The target is a SigE family RNA polymerase sigma factor from Actinomycetota.

Target sequence: MSPPAAWHDDLLALYRERYEPMVRLAYLLTANRSVAEEIVQDAFVSVHRRWDHATSPGGYLRTTVVNNARSWHRRRALEERRRPARPVDAGLPADEMWDMLQRLPDRQRAAVVLRFYEDLPDADIARILGCRLPTVRTAVHRGLSALRKEMQG

Starting minibinder sequence: SRRRLREFKARLTRRFKRAIRAIQRSGSSRSSRRFERFEDFFSADSLLAFYLAMFKFYQRLADAILDDD

Modelled complex:
């Protein structure tokens, strides 16, 4: 059933190491399991096509995943303008953090996730998001401020 | 206001510890071919790794929020 080993050993190694962590990252950004898997699978296709040009295939993979997730979320948000209100449980607030994260504006959510989930420095985040360093700092600050406001209120 | 944030962090910790324990019990029993849930995507080990990563992520967020007076 499997084809002969058409993939380079290095690409197969990257897949084994990074597939699940990248699906988790994409899931954080999209809140949708099947979309997250599709994004990551497409990102590996892109890595394969660019293998000979990639200086850092793992870095290119992450950048592709983040930006595809941002594009999907932006399109979904536009389609969901008439989205029905959803009641918030009166119980413990753990799901509240998840919901607040998903409600952040696109750049703020990506910046917060890259900073605190992926533990990346601001310069790397700026490169991934295609924006200047001060823009990353502002996005992180605004994201944290929004989360704080929601947790206190 | 800092007291409310600390209490939020404590509740978050308790909720994640409870979820992690529940996954550890489920991981020893087979959760097969039920309806489509995001948890069906992950093996027990992968789901545990995800919740541990989420726990760390949320702790770092809460700490950052507390530091930004």
């Amino acid at each position: 059933m499997s084809p002969p080993a058409a993939w380079h050993d290095d690409l197969l190694a990257l897949y084994r190491e990074r597939y699940e962590p990248m699906v988790r990252l994409a899931y954080l950004l999209t809140a949708n399991r099947s979309v997250a898997e599709e994004i990551v699978q497409d990102a590996f296709v892109s890595v394969h096509r660019r293998w000979d040009h990639a200086t850092s295939p793992g870095g290119y993979l992450r950048t592709t995943v983040v930006n595809n997730a941002r594009s999907w979320h932006r399109r979904r948000a536009l389609e969901e303008r008439r989205r029905p209100a959803r009641p918030v449980d009166a119980g413990l607030p753990a799901d509240e953090m998840w919901d607040m994260l998903q409600r952040l504006p696109d750049r703020q959510r990506a910046a917060v996730v890259l900073r605190f989930y992926e533990d990346l420095p601001d310069a790397d985040i700026a490169r991934i998001l295609g924006c200047r360093l001060p823009t990353v700092r502002t996005a992180v600050h605004r994201g944290l401020s929004a989360l704080r406001k929601e947790m206190q209120g | 206001s800092r007291r409310r944030l600390r209490e939020f962090k404590a509740r978050l910790t308790r909720r994640f510890k409870r979820a992690i324990r529940a996954i550890q019990r489920s991981g020893s029993s087979r959760s097969s071919r039920r309806f489509e849930r995001f948890e069906d995507f992950f093996s027990a080990d992968s789901l545990l790794a995800f919740y541990l990563a989420m726990f760390k992520f949320y702790q770092r967020l809460a700490d950052a929020i507390l530091d930004d007076d």

All structures and binding changes described here come from a computer model's assessment of each variant's interface, not from measurement.

Q: Round 1 is F50Y. In the binder's third helix, F50 rests against the target's R24 and Y27. What does adding a hydroxyl to its ring do?

A: The modelled interface improves, and this variant becomes the incumbent, the design on which further mutations are made. Y50 keeps both partners and also reaches the target's L92. Elsewhere, binder R37 gains a backbone hydrogen bond to target R33, and binder F42 meets target E20. Tyrosine probably helps by preserving the aromatic packing while extending its reach.

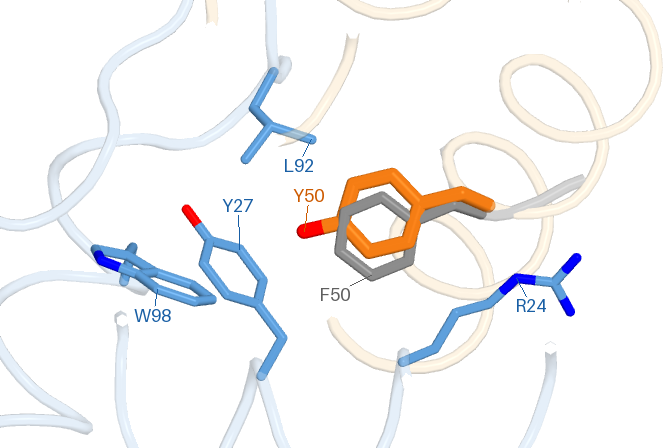
F50Y, with the old side chain in gray, the new one in orange, and target R24, Y27, L92 and W98 in blue. Here and below, any dashes link polar atoms that lie close in one sampled model; some don't hold up in repeat predictions, and the text doesn't count them.

Q: Round 2 tries S46R+L61H, both in helix 3. S46 hydrogen-bonds to the target's E20, while L61 sits among its M97, L101, V112, F116 and L147. How does the pair fare?

A: Computed binding goes down sharply. The binder cannot be placed reliably, so its new contacts are unknown. A polar histidine plausibly suits the greasy surroundings of position 61 poorly, but replacing the serine could also contribute.

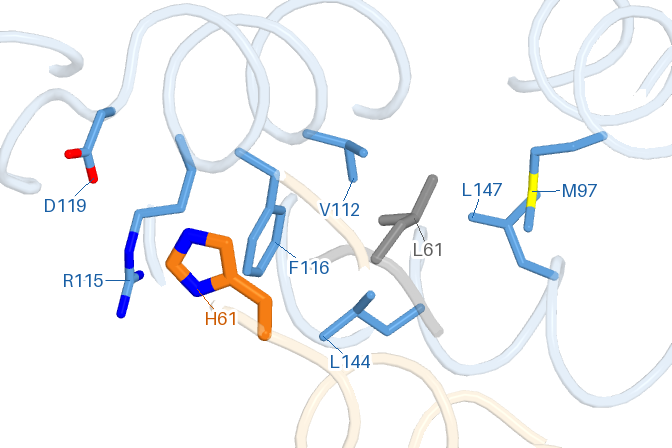
L61H overlaid on the earlier pose, near target M97, V112, F116 and L147.

Q: In helix 3, M54 touches the target's L28 and W98, and F57 fits among its L28, L101, V113, F116 and Y117. What happens with M54L+F57K in round 3?

A: The pair is predicted to be severely damaging, and no dependable arrangement of the complex emerges. Lysine is the likelier culprit, since burying a charge among nonpolar side chains is costly, though this round does not separate the mutations.

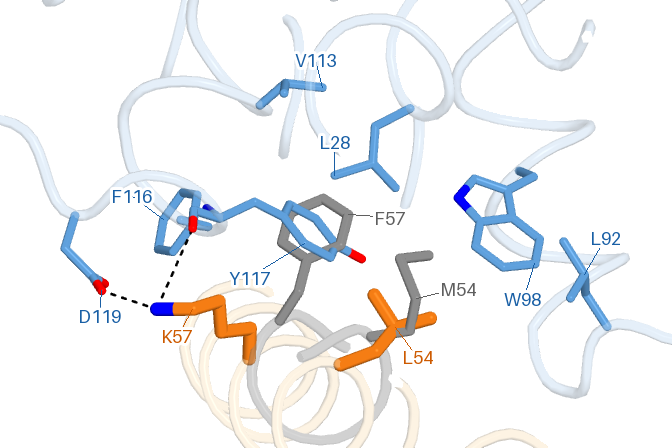
M54L+F57K, with target L28, W98, V113, F116 and Y117.

Q: Round 4 makes E36S in helix 2, where the glutamate has no lasting contact with the target. Does a small, neutral residue matter here?

A: Computed binding is essentially unchanged, and the incumbent stays. S36 does touch the target's D89, but that contact apparently adds little.

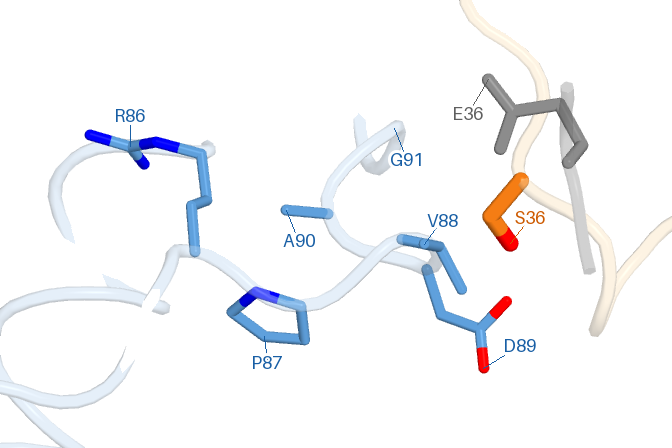
E36S beside the target stretch from R86 to G91.

Q: Round 5 combines L12Q+L61H. L12, in helix 1, leans on the target's A94, and L61 occupies the hydrophobic patch around target M97 and F116. What follows when both leucines turn polar?

A: This variant is expected to be a far weaker binder, and its position on the target is uncertain. Either mutation could spoil nonpolar packing, although the resemblance to round 2 casts suspicion on H61.

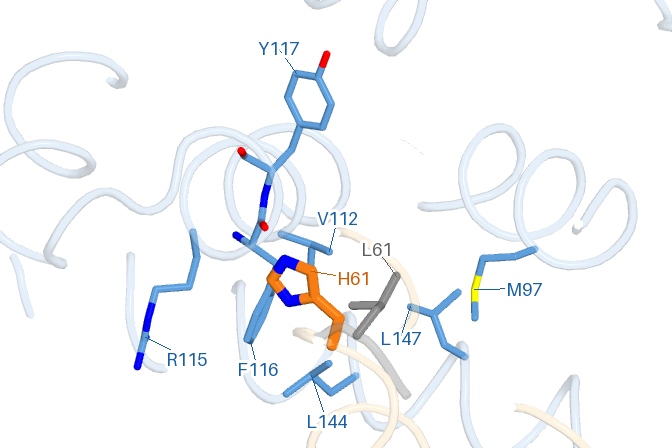
L61H superimposed on the earlier pose, with target M97, F116, L144 and L147.

Q: A22, in the binder's helix 1, makes no consistent contact with the target. What does A22G do in round 6?

A: It is predicted to be tolerated, with no gain, and is not kept. G22 also lacks a steady partner. Binder F38 loses its packing with target R33, and binder I65 its backbone hydrogen bond to target R148, which suggests that neither contact is essential.

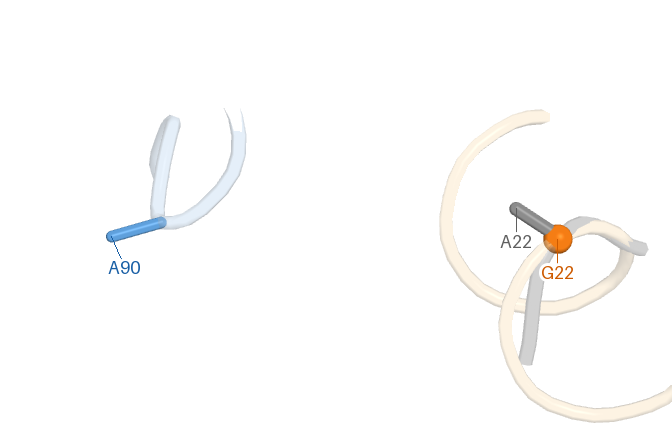
A22G, shown with target A90.

Q: Round 7 brings R4K+D45R. R4, in helix 1, hydrogen-bonds to the backbone of the target's Q152, while D45, in helix 3, has no regular target partner. What comes of a shorter basic residue and a reversed charge?

A: The modelled interface holds about level, so the incumbent remains. K4 only grazes the target's M151, Q152 and G153, R45 finds no partner, and binder R37 and I65 lose their backbone hydrogen bonds to the target. The bond made by R4 seems dispensable.

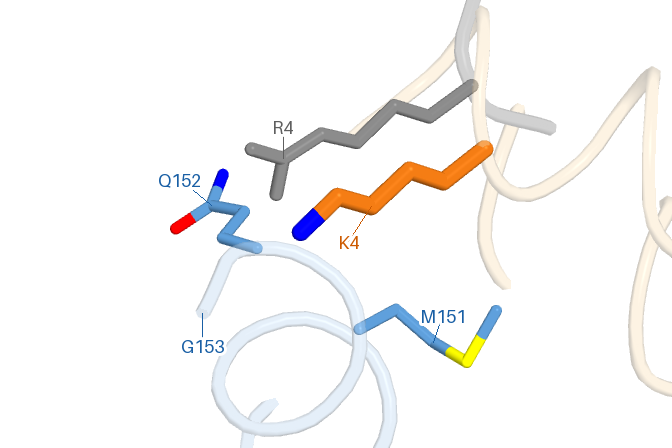
R4K next to target M151, Q152 and G153.

Q: Round 8 tests R4K+L61H, replacing the arginine that bonds to target Q152 and the leucine lying against target M97, V112 and their neighbours. What is the result?

A: The modelled interface deteriorates badly, leaving no trustworthy picture of the contacts. Because R4K was part of a tolerated pair, and every variant with H61 has fared very poorly, the histidine is the probable cause.

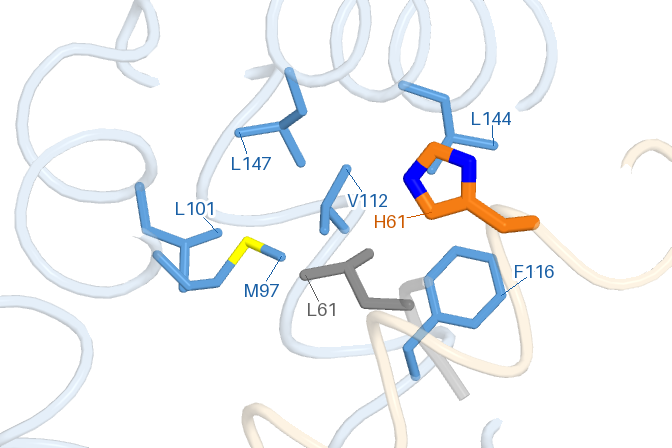
L61H placed on the earlier pose, among target M97, L101, V112 and F116.

Q: In the incumbent, loop residue F41 lies against the target's R33 and E37, and F57 sits in the pocket around target L28 and F116. How does round 9, F41G+F57K, turn out?

A: It is expected to reduce affinity greatly, and the model cannot settle on a placement. F57K is shared with round 3, pointing again to a charge in a hydrophobic pocket, though glycine may also loosen the loop.

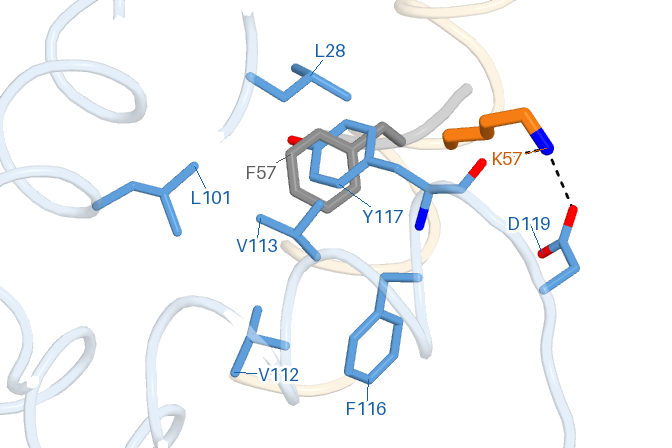
F57K, with target L28, L101, V113, F116 and Y117.

Q: Round 10 is R11W+A53V. R11, in helix 1, forms a salt bridge with the target's E96, and A53, in helix 3, touches its Y117. What do more hydrophobic side chains bring?

A: Computed binding goes down steeply. W11 lies against target P93 and the salt bridge is gone, while V53 still meets target Y117. Binder D69 gains a salt bridge with target R148, but binder F8, F38 and M54 lose contact with target E96, R33 and W98, respectively. The missing charge pair could be responsible, as could crowding by the branched valine.

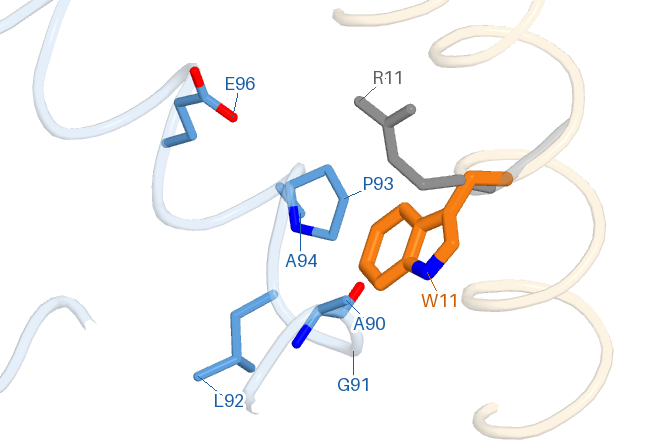
R11W near target P93, A94 and E96.

Q: F38, in the binder's helix 2, spreads across the target's V23, R24, Y27 and R33. What happens when round 11 makes F38M?

A: Predicted affinity hardly moves, and the incumbent keeps F38. Methionine retains only target Y27, while binder F8 parts from target E96 and binder R37 from target R33. The contacts do not explain why these losses cost so little.

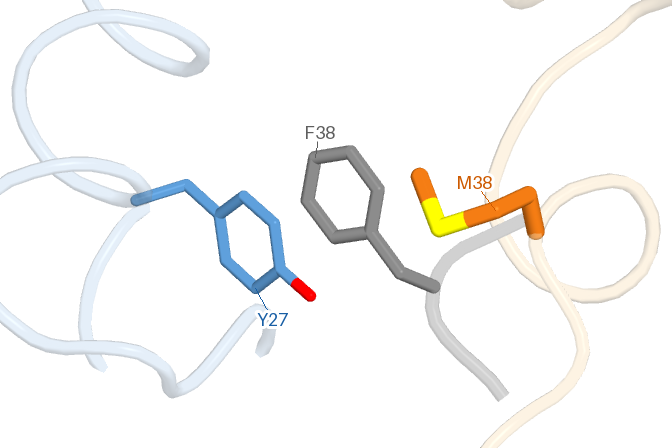
F38M beside target Y27, with the old binder overlaid on the new pose.

Q: Round 12 tries R15H+F57I. R15, in helix 1, touches the target's P93 and hydrogen-bonds to its backbone. F57 fills the pocket that includes target F116 and Y117. How do histidine and isoleucine serve?

A: The variant is expected to be a much weaker binder, with no reliable bound structure. Isoleucine is hydrophobic, but its short, branched shape may not fill the space of a flat ring. This round alone cannot exclude a role for R15H.

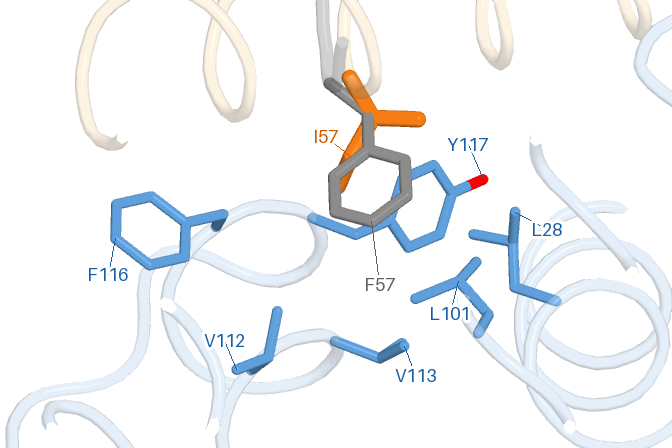
F57I among target L28, L101, F116 and Y117.

Q: Round 13 introduces E36Y+A53Y. E36 has no stable target contact, and A53 sits against the target's Y117. What is the effect of a tyrosine at each site?

A: The pair is predicted to be damaging and is dropped. Y36 merely brushes target P87. Y53 reaches target R24 as well as Y117, but binder L61 loses touch with target L101. Both variants that enlarge A53 have lost ground, hinting at limited room, although each carried another mutation.

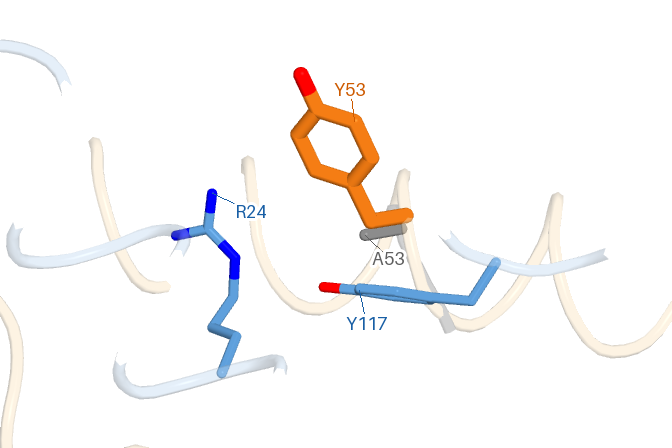
A53Y with target R24 and Y117.

Q: Round 14 pairs R15H+L61M. R15 bonds to the backbone of target P93, and L61 contacts target M97, L101, V112, F116 and L147. Where does this combination lead?

A: Computed binding goes up, and both mutations enter the incumbent. The binder shifts on the target. H15 rests on target P93 and A94, while M61 keeps target M97, V112 and F116. Helix 1 gains contacts, with binder L5, F8 and R11 reaching target R148, M100 and P93, respectively, though binder R37 loses its bond to target R33 and binder A64 leaves target L144.

Unlike histidine, methionine keeps position 61 nonpolar, and its flexibility may permit the shift, but neither mutation can be credited alone. The result also makes F57I the likelier problem in round 12.

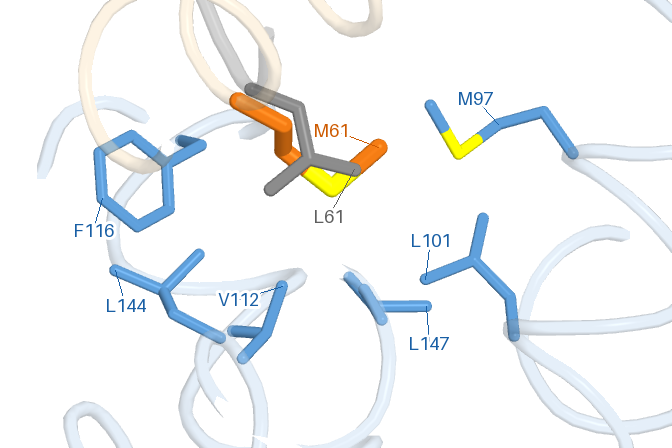
L61M amid target M97, L101, V112, F116 and L147.

Q: Round 15 applies F57K alone to the new incumbent, whose F57 still contacts the target's L28, L101, V113, F116 and Y117. What does lysine do by itself?

A: It is expected to reduce affinity drastically, and no convincing complex forms in the model. This time the effect belongs to position 57. Presumably the pocket loses its ring and offers nothing to compensate a buried charge, which would also account for rounds 3 and 9.

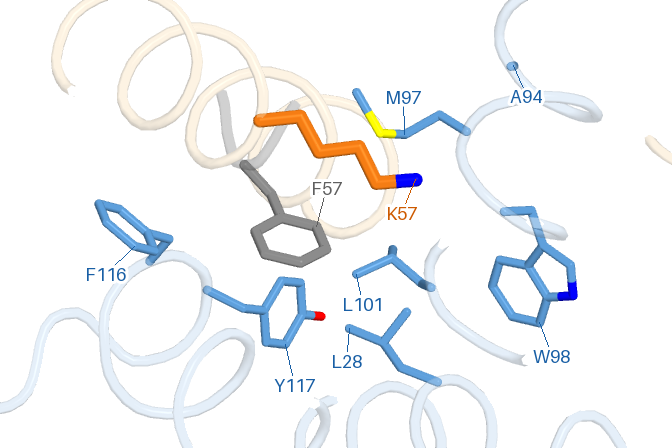
F57K mapped onto the earlier pose, with target L28, L101, F116 and Y117.

Q: Round 16 makes F57M, in that same pocket between target L28 and F116. How does a flexible, nonpolar side chain compare with the ring?

A: The modelled interface deteriorates greatly. Yet M57 touches the same target residues, and binder I65 even gains contact with target M151, so the list of partners does not explain the drop. Taken with the lysine and isoleucine variants, it suggests that this pocket needs the bulk and flat shape of an aromatic ring, perhaps to pair with target F116 and Y117.

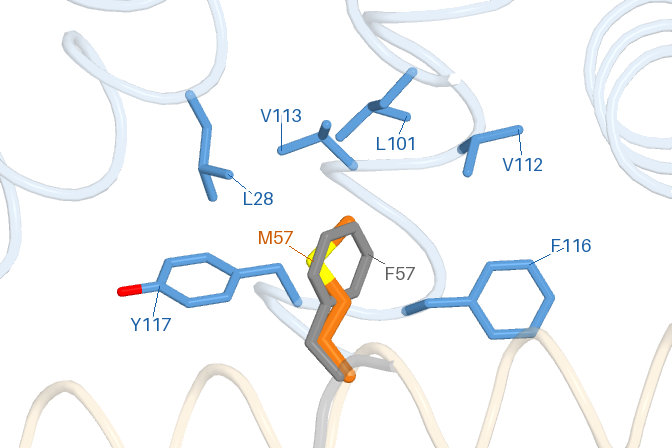
F57M surrounded by target L28, L101, V113, F116 and Y117.

Q: Round 17 is F41D+D68V. Loop residue F41 now leans on the target's R33, and D68, in the binder's tail, just skims the target's H141 and R148. What happens when one site gains a negative charge and the other loses one?

A: The pair is predicted to be advantageous, and both mutations are carried forward. D41 forms a salt bridge with target R33. V68 settles against target H141, L144 and R148, with a backbone hydrogen bond to that arginine. Binder H15 also reaches target L92, binder A64 regains target L144, and binder F38 makes a backbone hydrogen bond to target R33. Both charge pairing in the loop and nonpolar packing at the tail plausibly help, though their shares are unknown.

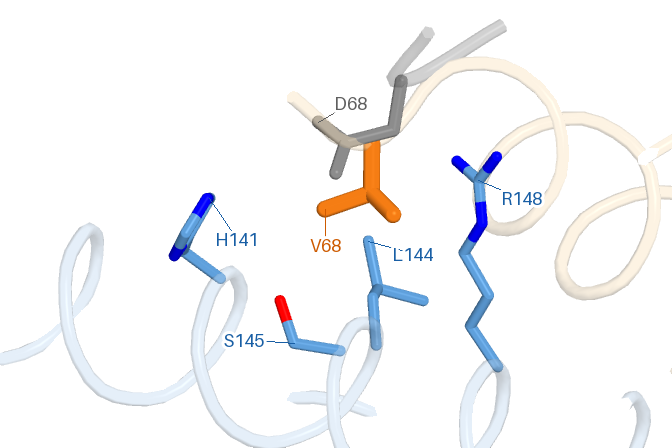
D68V alongside target H141, L144, S145 and R148.

Q: Round 18 tests L5V+Y58F. L5, in helix 1, contacts the target's R148, M151 and Q152. Y58, in helix 3, rests on target A94 and M97 and hydrogen-bonds to the target backbone at A94 and W98. What does trimming both side chains do?

A: The variant is expected to be a weaker binder, so the incumbent stands. V5 keeps only target M151, and F58 preserves the packing but cannot make the hydrogen bonds. The binder's own R33 and R34 lose their hold on target D95, although its S1 gains a backbone hydrogen bond to target Q152. Either the shorter reach of valine or the missing hydroxyl could explain the decline.

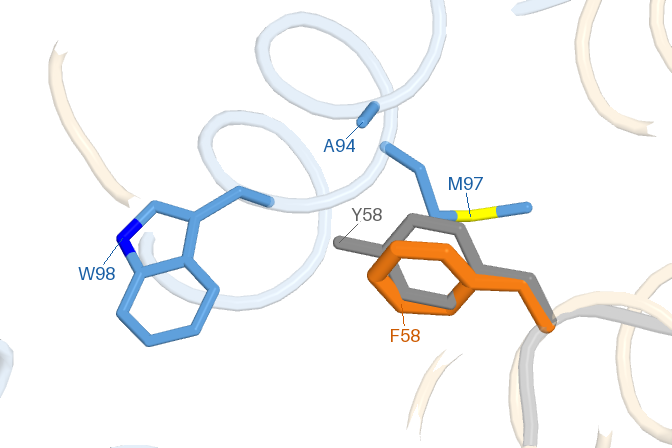
Y58F with target A94, M97 and W98.

The best design overall is the one from round 17, carrying R15H+F41D+F50Y+L61M+D68V. It is expected to be a much stronger binder than the starting design, and its interface is modelled with confidence.

Final sequence: SRRRLREFKARLTRHFKRAIRAIQRSGSSRSSRRFERFEDDFSADSLLAYYLAMFKFYQRMADAILDVD

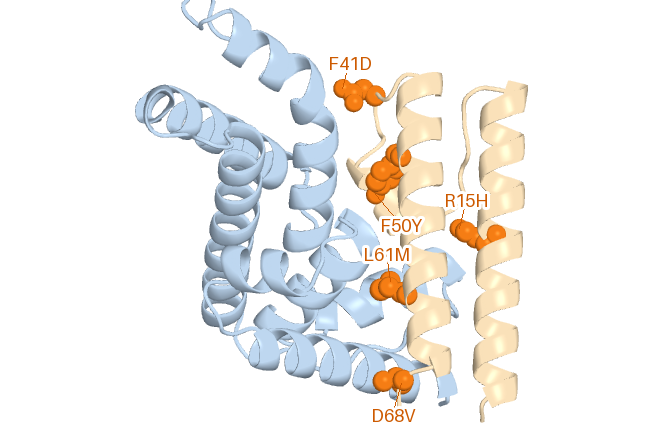
The whole final complex, with the target in pale blue, the binder in pale orange, and side chains that differ from the start as orange spheres.

The predictions favor a binder that lays a hydrophobic face of helix 3 against this target. The clearest requirement is phenylalanine at position 57, among target L28, L101, V113, F116 and Y117, where even methionine is a poor substitute. Position 61 suits a nonpolar leucine or methionine. Binder M54, A64 and I65 extend this face, and binder R60 pairs with target D119, though none of these was tested alone.

Around that core, the predictions favor tyrosine at position 50, beside target R24. On the less certain evidence of paired mutations, they also favor aspartate at 41 facing target R33, valine at 68 against target H141 and L144, and histidine at 15 by target P93. Similar evidence supports keeping the binder's L5 for its reach, R11 for its salt bridge, A53 for its small size and Y58 for its hydrogen bonds. Positions 4, 22, 36, 38 and 45 appear more forgiving. The mutations to avoid most are those that remove the ring at 57 or put polar or charged side chains into the hydrophobic sites at 57 and 61.